Designing an antibody Fv against the endoribonuclease YbeY

The target is YbeY from Verrucomicrobiota: MSIQVYNRQRAVRLRLPWLRKLAPLALERCLEHSADGRFALRQLEEVEVAIVTDRVIEDVHLRFLKTPGATDVITFEYGEIVISAETAAAYARQYKHDVNRELGLYIIHGLLHLNGYDDLTPGDAELMHRTQQDILEACLADLPTV

The starting Fv has these heavy and light variable domains: VH: QVQLQESGPGLVAPSQSLSITCTVSGFKGKLPQMNWVRQPPGKGLEWLGMIDYRGKTIYNSALKSRLSISKDNSKSQVFLKMNSLHTDDTARYYCARRRGWGLAYWGQGTTLTVSS VL: DIVLTQSPASLSASVGETVTITCRASGNVYFFLAWYQQKQGKSPQLLVYYTDFLADGVPSRFSGSGSGTQYSLKINSLQPEDFGSYYCQHRFFPLITFGGGTKLEIK

Folding the sequences together gives this model.
């Protein structure tokens, strides 16, 4: 089981090596967390993360999910996670934290979706939000200091 | 090392059915996502469909009505079944395993000739 | 459905030459494009995935590039083992589409 992170945008400066260290830690933690005993993530051989622009994720959102507008994270059933660097940067500015931390949350969000979580109801969304925050904090504790 | 080996009948009459087997060696447990691809003589590659670890199948829409992909995890085998064969179905048939964004592992292929 | 159009359909070149093969998509494929080599009588082999990442064991004389609807495979300093057919491929979650192929022949 591996996770690969690819950067396909230049609009936002990000720390790709740091994200590539975060992603395996996040994967390990997400494998320990499943909704309703479902462990679909464990059955995948690989997860691929593509970091893109708002324009690209908007096109993907409309074309494959039939929904207009940009979004933060899109996941596809067979281990594909598409995340917007520009959306992450906007949220990081709004909440006064690091863009790489926000991108880390998006990776974890995608991984939890692949492991059976959803955010369709307020209760499910609250559980997923708490779980991804807890996983992020655990990963941050395991990362080397900068 | 994971290896893929296709086997099939070689020659089949039109309107008959085909069954081709892909045997996966060096793998234990549930088989990963497996793909079928064919190549008519002197022509390009055509993806036929896939079966995932759960047994869910997705097919090329042009051929969906005639295709069935199944597997037997205990034998490490994946099966391609095609009904209502035409002479245009003459091709070399491959099984292939996805890795990342591409099909990284291919069998040697087996040739099917559809002729009366 | 995405259609991949390769050009040229066939190409003659000498050992040591540099060649470029192109793949045009009918719509944006967002870098989800791979290249395969098929030598006569052999199975296809993955060369490049996600536009420009070389598969394991592929010589550095191969390189991929492109974006949007236009992608290319470049082969620097052709070797005798490089002659054969080349296919581009797009994966559309989880559908797979191949280009029509480019036959590279020795001149």
């Amino acid at each position: 089981m591996s996770i690969q992170v690819y950067n396909r945008q230049r609009a936002v400066r990000l720390r790709l090596p740091w994200l590539r260290k975060l992603a395996p830690l996040a994967l390990e933690r997400c494998l320990e967390h499943s909704a309703d005993g479902r462990f679909a993530l464990r059955q995948l051989e690989e997860v691929e993360v593509a970091i893109v622009t708002d324009r690209v994720i908007e096109d993907v959102h409309l074309r494959f999910l039939k929904t207009p507008g940009a979004t933060d994270v899109i996941t596809f059933e067979y281990g594909e996670i598409v995340i917007s660097a520009e959306t992450a940067a906007a949220y990081a500015r709004q909440y006064k934290h690091d863009v790489n931390r926000e991108l880390g949350l998006y990776i974890i969000h995608g991984l939890l979706h692949l492991n059976g979580y959803d955010d369709l109801t307020p209760g499910d969304a609250e559980l997923m939000h708490r779980t991804q925050q807890d996983i992020l904090e655990a990963c941050l504790a395991d990362l080397p200091t900068v | 090392q994971v290896q893929l080996q296709e086997s099939g009948p070689g020659l089949v009459a039109p309107s008959q059915s085909l069954s081709i087997t892909c045997t996966v060696s060096g793998f234990k447990g549930k088989l990963p996502q497996m793909n079928w691809v064919r190549q008519p003589p002197g022509k390009g590659l055509e993806w036929l469909g896939m079966i995932d670890y759960r047994g869910k199948t997705i097919y090329n829409s042009a051929l969906k009505s005639r295709l069935s992909i199944s597997k037997d995890n205990s034998k490490s085998q994946v099966f391609l079944k095609m009904n209502s064969l035409h002479t245009d179905d003459t091709a070399r048939y491959y099984c292939a395993r996805r890795r990342g964004w591409g099909l990284a592992y291919w069998g040697q292929g087996t040739t099917l000739t559809v002729s009366s | 459905d995405i259609v991949l159009t390769q050009s040229p359909a066939s190409l003659s070149a000498s050992v040591g030459e540099t060649v470029t093969i192109t793949c045009r998509a009918s719509g944006n494929v967002y870098f989800f494009l791979a290249w395969y080599q098929q030598k006569q009588g052999k199975s296809p082999q993955l060369l490049v995935y996600y536009t420009d990442f070389l598969a394991d064991g592929v010589p550095s004389r191969f390189s991929g590039s492109g974006s949007g609807t236009q992608y290319s495979l470049k082969i620097n300093s052709l070797q005798p083992e490089d002659f054969g057919s080349y296919y581009c491929q797009h994966r559309f979650f989880p559908l797979i589409t191949f280009g029509g192929g480019t036959k590279l022949e020795i001149k």

The site spans a strand surface carrying Y6, E46, E48 and E80, loops bearing R8, Q43, E45, E77 and Y78, and a helix presenting V56, V60, R63 and F64. Antibody residues are labelled heavy or light and numbered sequentially along each chain; unlabelled residues belong to the target. All structures and binding outcomes here come from calculation, and none has been measured. Each design is compared with the best one so far, called the parent sequence.

The first design combines heavy G100K with light Y50I and F92I, and is predicted to bind far worse. In the parent, the heavy G100 backbone hydrogen-bonds to E46, light Y50 lies against Y6 and R8, and light F92 rests on R63 and F64. Losing both aromatic rings may be costly, but the variant has no reliable pose in which to check this.

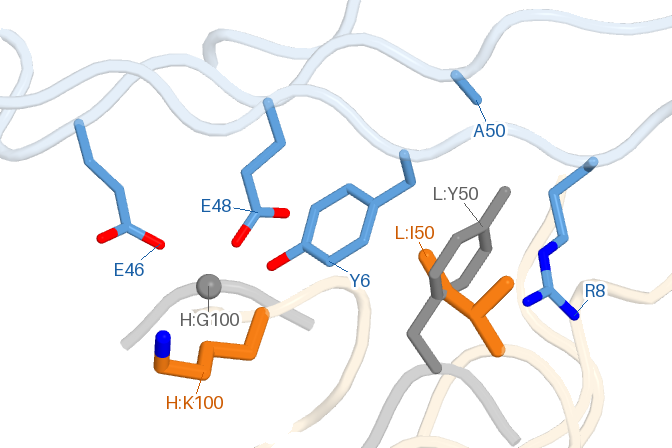
Light Y50I and heavy G100K near target Y6, R8, E46 and E48, with old side chains gray, new ones orange and target residues blue. Throughout, dashed lines are the polar contacts of just the one model drawn; the text follows the consensus of the predictions, so the two can differ.

With heavy K30T, P32Y and G100R plus light F32W, the modelled interaction gets stronger. Heavy R100 in CDR-H3 keeps the backbone bond to E46, adds a salt bridge to it and reaches E48, a natural match of charges. Heavy Y32 extends the proline's contact with E45 to Q43 and L44, while heavy T30 only grazes Q43, as the lysine did. Light W32 reaches V60 and V82, where phenylalanine had no steady contact. The credit cannot be divided, and all four mutations enter the parent sequence.

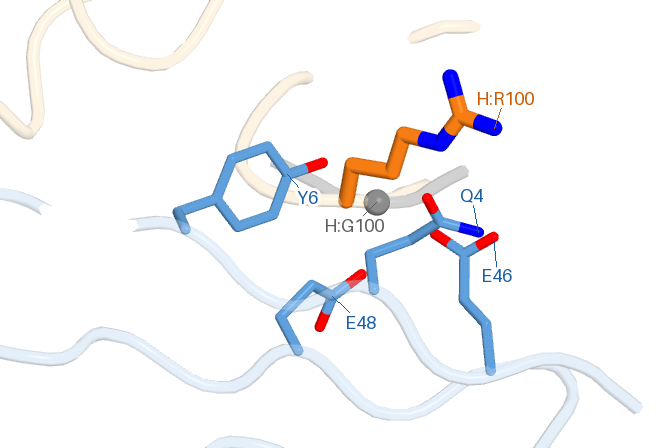
Heavy G100R beside target E46 and E48.

Heavy R100Q with light Y50E is disfavored by the calculation. The neutral glutamine gives up arginine's salt bridge and backbone bonds. Light E50 keeps the backbone bond to R8 but loses tyrosine's packing on Y6 and R8. Either loss could matter, and the parent stays.

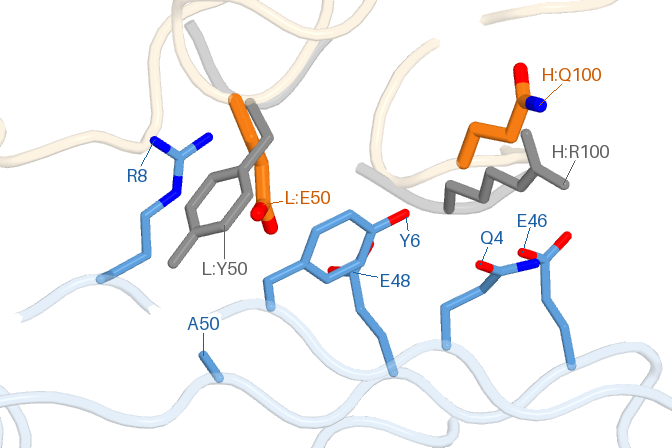
Heavy R100Q and light Y50E with target Y6, R8, E46 and E48.

Light T51D, alone in CDR-L2, is predicted to destabilize the complex. Both side chains only brush R8, so the new negative charge earns no salt bridge. Heavy R100 also loses its packing on E48, but the contacts offer no clear explanation.

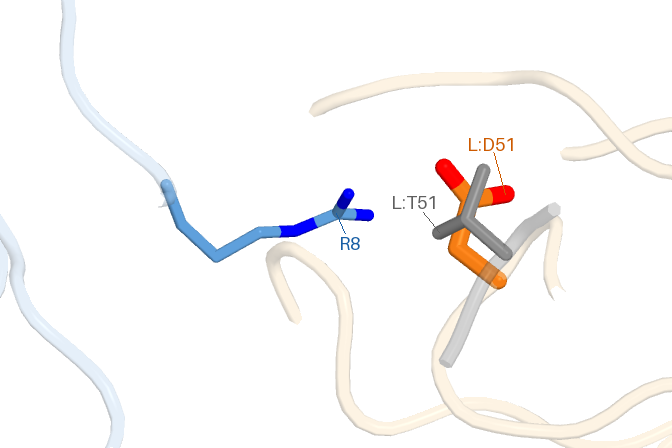
Light T51D near target R8.

When light Y30K and Y50R are combined, the modelled interaction gets much weaker. In the parent, light Y30 lies against V56 and hydrogen-bonds to D59, while light Y50 covers Y6 and R8. An arginine there might repel R8, and both rings are gone, though no dependable pose emerges to confirm either cause.

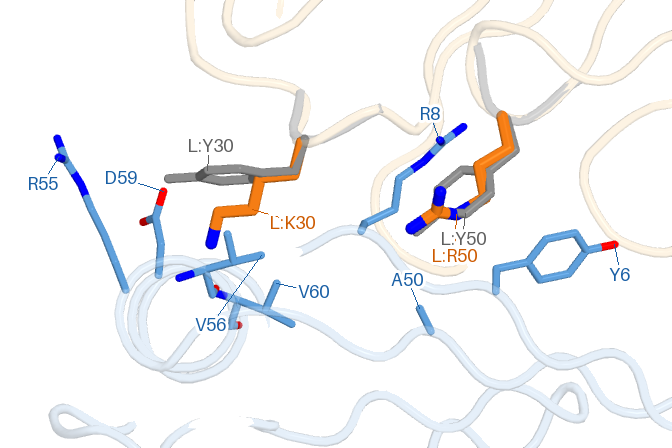
Light Y50R and Y30K, laid onto the earlier design's pose, with target Y6, R8, V56 and D59.

Heavy Y53F with light F31L and Y50V is predicted to bind much worse. The parent's heavy Y53 rests on Q43 and L44, and light F31 joins light Y50 against R8. Aromatic faces suit arginine's flat guanidinium group, so removing both may hurt, but this complex cannot be modelled with confidence either.

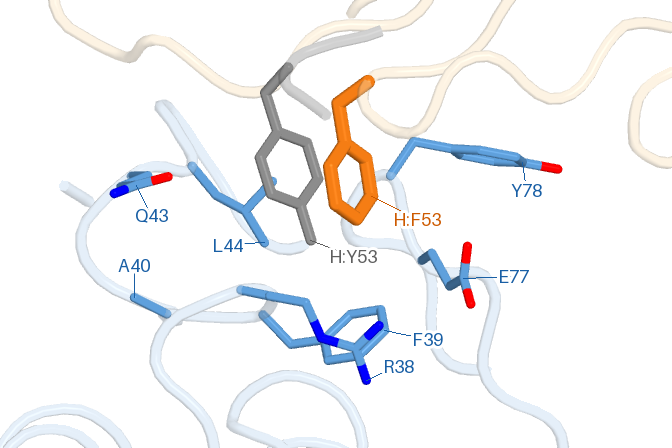
Heavy Y53F among target A40, Q43, L44 and E77.

The calculation strongly disfavors light T51W. The threonine hardly meets R8, and the tryptophan variant has no convincing pose. Together with the aspartate result, this suggests that the position helps shape CDR-L2 and tolerates bulk or charge poorly.

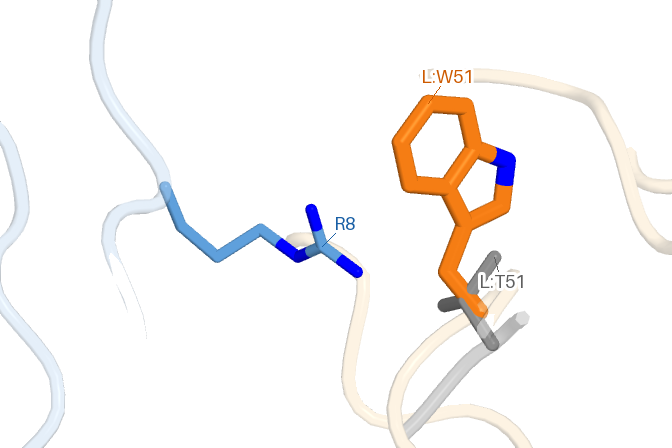
Light T51W near target R8.

Heavy R100K with light Y49K and F92L is predicted to destabilize the complex greatly. Heavy K100 retains the positive charge and the backbone bond to E46, yet loses the salt bridge and the contacts with E48. Light K49 largely leaves Y6, on which the framework tyrosine sat, and light L92 keeps F64 but lets go of R63. The mutations are dropped, and none can be singled out.

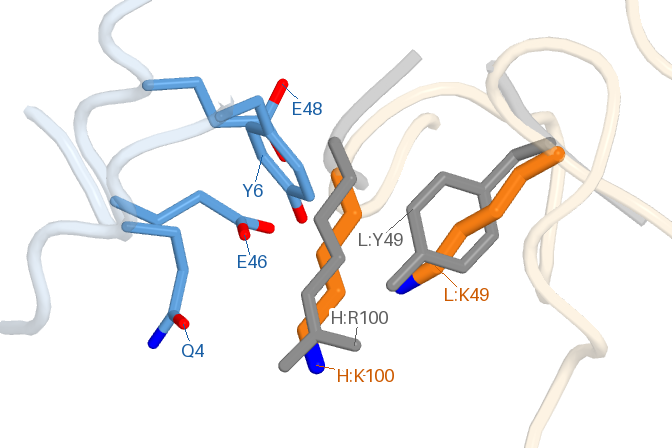
Heavy R100K and light Y49K with target Y6, E46 and E48.

Heavy W101P is predicted to bind better. This CDR-H3 tryptophan spreads over Y6, E48, A50 and E80, whereas proline touches only E48. Elsewhere, heavy R98 trades its salt bridge with E80 for packing on Y78. Contacts alone do not explain the gain; proline may stiffen the loop, or relieve crowding among the glutamates. It joins the parent sequence.

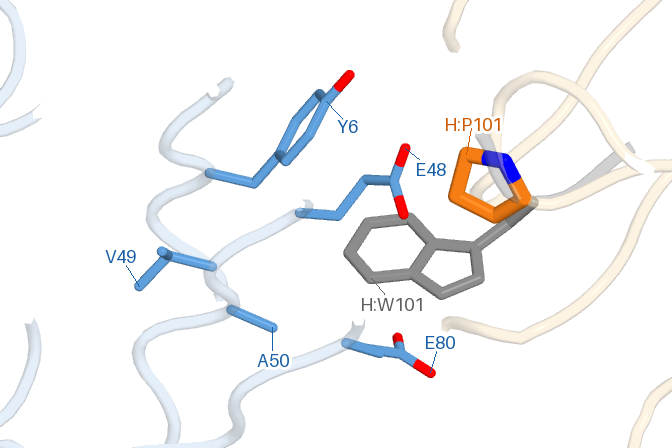
Heavy W101P with target Y6, E48, A50 and E80.

Heavy L31A with light F93Y leaves predicted binding about the same. The CDR-H1 alanine settles against Q43 and L44, where leucine had no lasting contact. Light Y93 keeps F64 and F76 but loses V60. Gains and losses may cancel, and the parent is retained.

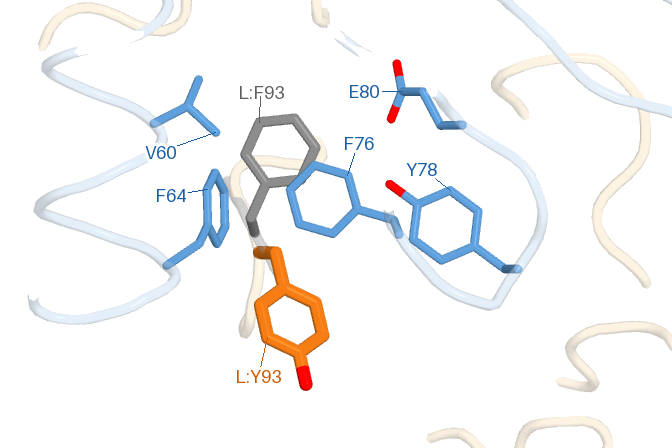
Light F93Y with target V60, F64 and F76.

For heavy Y53W with light R91D, the modelled interaction is far weaker. The tryptophan only skims A40 and E77, on which tyrosine packed. Light D91 loses arginine's contact with Y78 and salt bridge to E80, and brings negative charge toward an acidic surface. Excess bulk and repulsion are both plausible causes.

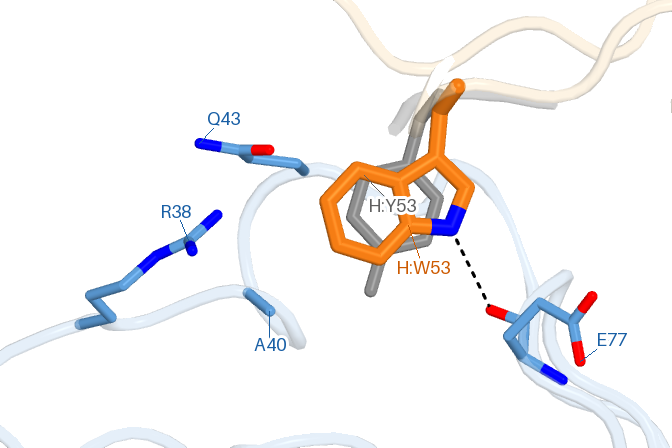
Heavy Y53W near target R38, A40 and E77.

Light F53N with light I96Y is favored by the calculation. The CDR-L2 asparagine packs on Y6 as phenylalanine did, and light position 96 has no steady target contact before or after. Light R91 even loses its contacts with Y78 and E80, so that salt bridge appears dispensable. The contacts leave the improvement unexplained, and both mutations are carried forward.

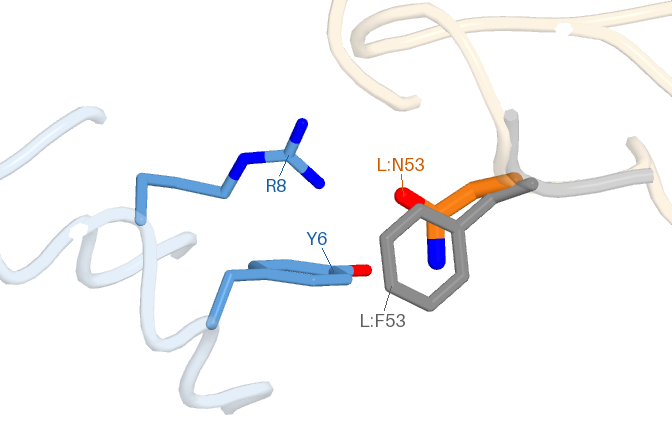
Light F53N beside target Y6 and R8.

Heavy L31A, Y53V and A104G together are predicted to stabilize the complex. Heavy A31 again nestles against Q43 and L44, now with a backbone-to-backbone hydrogen bond to Q43. Heavy V53 in CDR-H2 keeps tyrosine's contact with E77 and adds Y78, while heavy position 104 stays off the target. Heavy F27 and R99 gain packing on E45, although heavy Y32 leaves Q43 and L44 and heavy R100 loses its salt bridge. Smaller side chains may let the loops sit closer. All three enter the parent sequence.

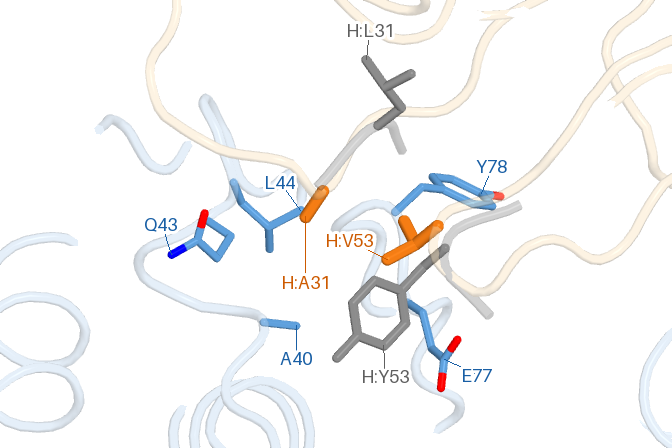
Heavy Y53V and L31A with target Q43, L44, E77 and Y78.

Heavy R54S with heavy Y105D makes little difference to the modelled interaction. Serine replaces the salt bridge to E77 with hydrogen bonds and removes a positive charge from beside R38. Heavy D105 loses tyrosine's packing and hydrogen bond with E45. These effects may offset each other, and the parent stands.

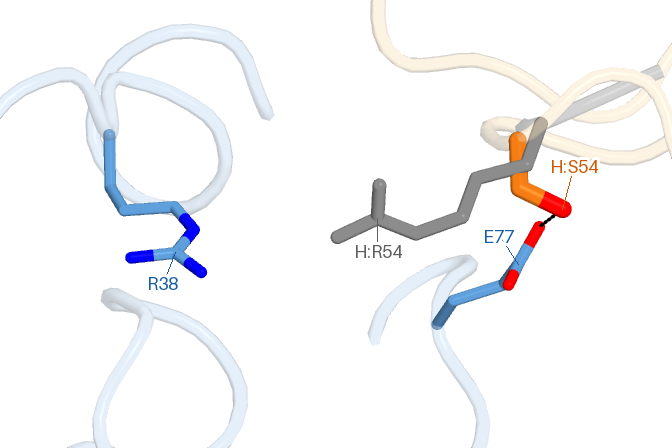
Heavy R54S with target R38 and E77.

Heavy Q33P and I58A with light V29I and T51A are neither favored nor disfavored by the calculation. Heavy P33 packs on Y78, which glutamine scarcely reached, and heavy R100 regains its salt bridge, but heavy T30 and A31 lose their backbone bonds to Q43. Heavy position 58 and light position 29 remain off the target. Light A51 still just brushes R8, consistent with a small residue being tolerated there. The parent is kept.

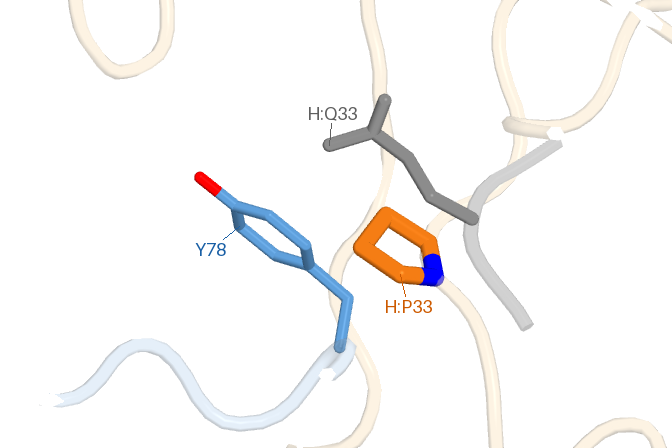
Heavy Q33P beside target Y78.

The best design overall carries heavy K30T, L31A, P32Y, Y53V, G100R, W101P and A104G with light F32W, F53N and I96Y. It has a confidently modelled interface and is predicted to bind far better than the start: VH: QVQLQESGPGLVAPSQSLSITCTVSGFKGTAYQMNWVRQPPGKGLEWLGMIDVRGKTIYNSALKSRLSISKDNSKSQVFLKMNSLHTDDTARYYCARRRRPGLGYWGQGTTLTVSS VL: DIVLTQSPASLSASVGETVTITCRASGNVYFWLAWYQQKQGKSPQLLVYYTDNLADGVPSRFSGSGSGTQYSLKINSLQPEDFGSYYCQHRFFPLYTFGGGTKLEIK

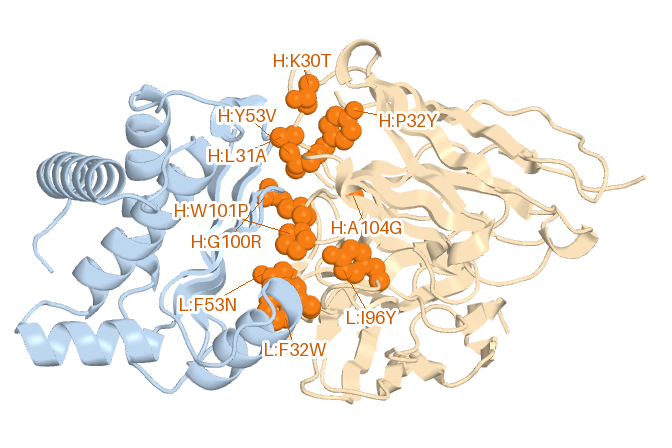
The whole final complex, with the target pale blue, the binder pale orange and side chains that differ from the start as orange spheres.

Against this target, the predictions favor arginines at heavy 97 to 100 along the acidic patch of E45, E46 and E48, followed by proline at heavy 101, the only gain traced to a single mutation. They also favor, in combination, compact residues at heavy 31 and 53 against Q43, L44, E77 and Y78. On the light chain they favor aromatic side chains: positions 31, 49 and 50 around Y6 and R8, and 30, 32, 92 and 93 along the helix from V56 to F64. Light 53 can be smaller and polar.

The calculation disfavors aspartate or tryptophan at light 51, and every design that replaces light Y50. It also disfavors designs that shorten light F92 to an aliphatic residue, put lysine or glutamine at heavy 100, or pair tryptophan at heavy 53 with aspartate at light 91. Apart from light 51, these warnings rest on combined mutations, so they are less certain for any one position.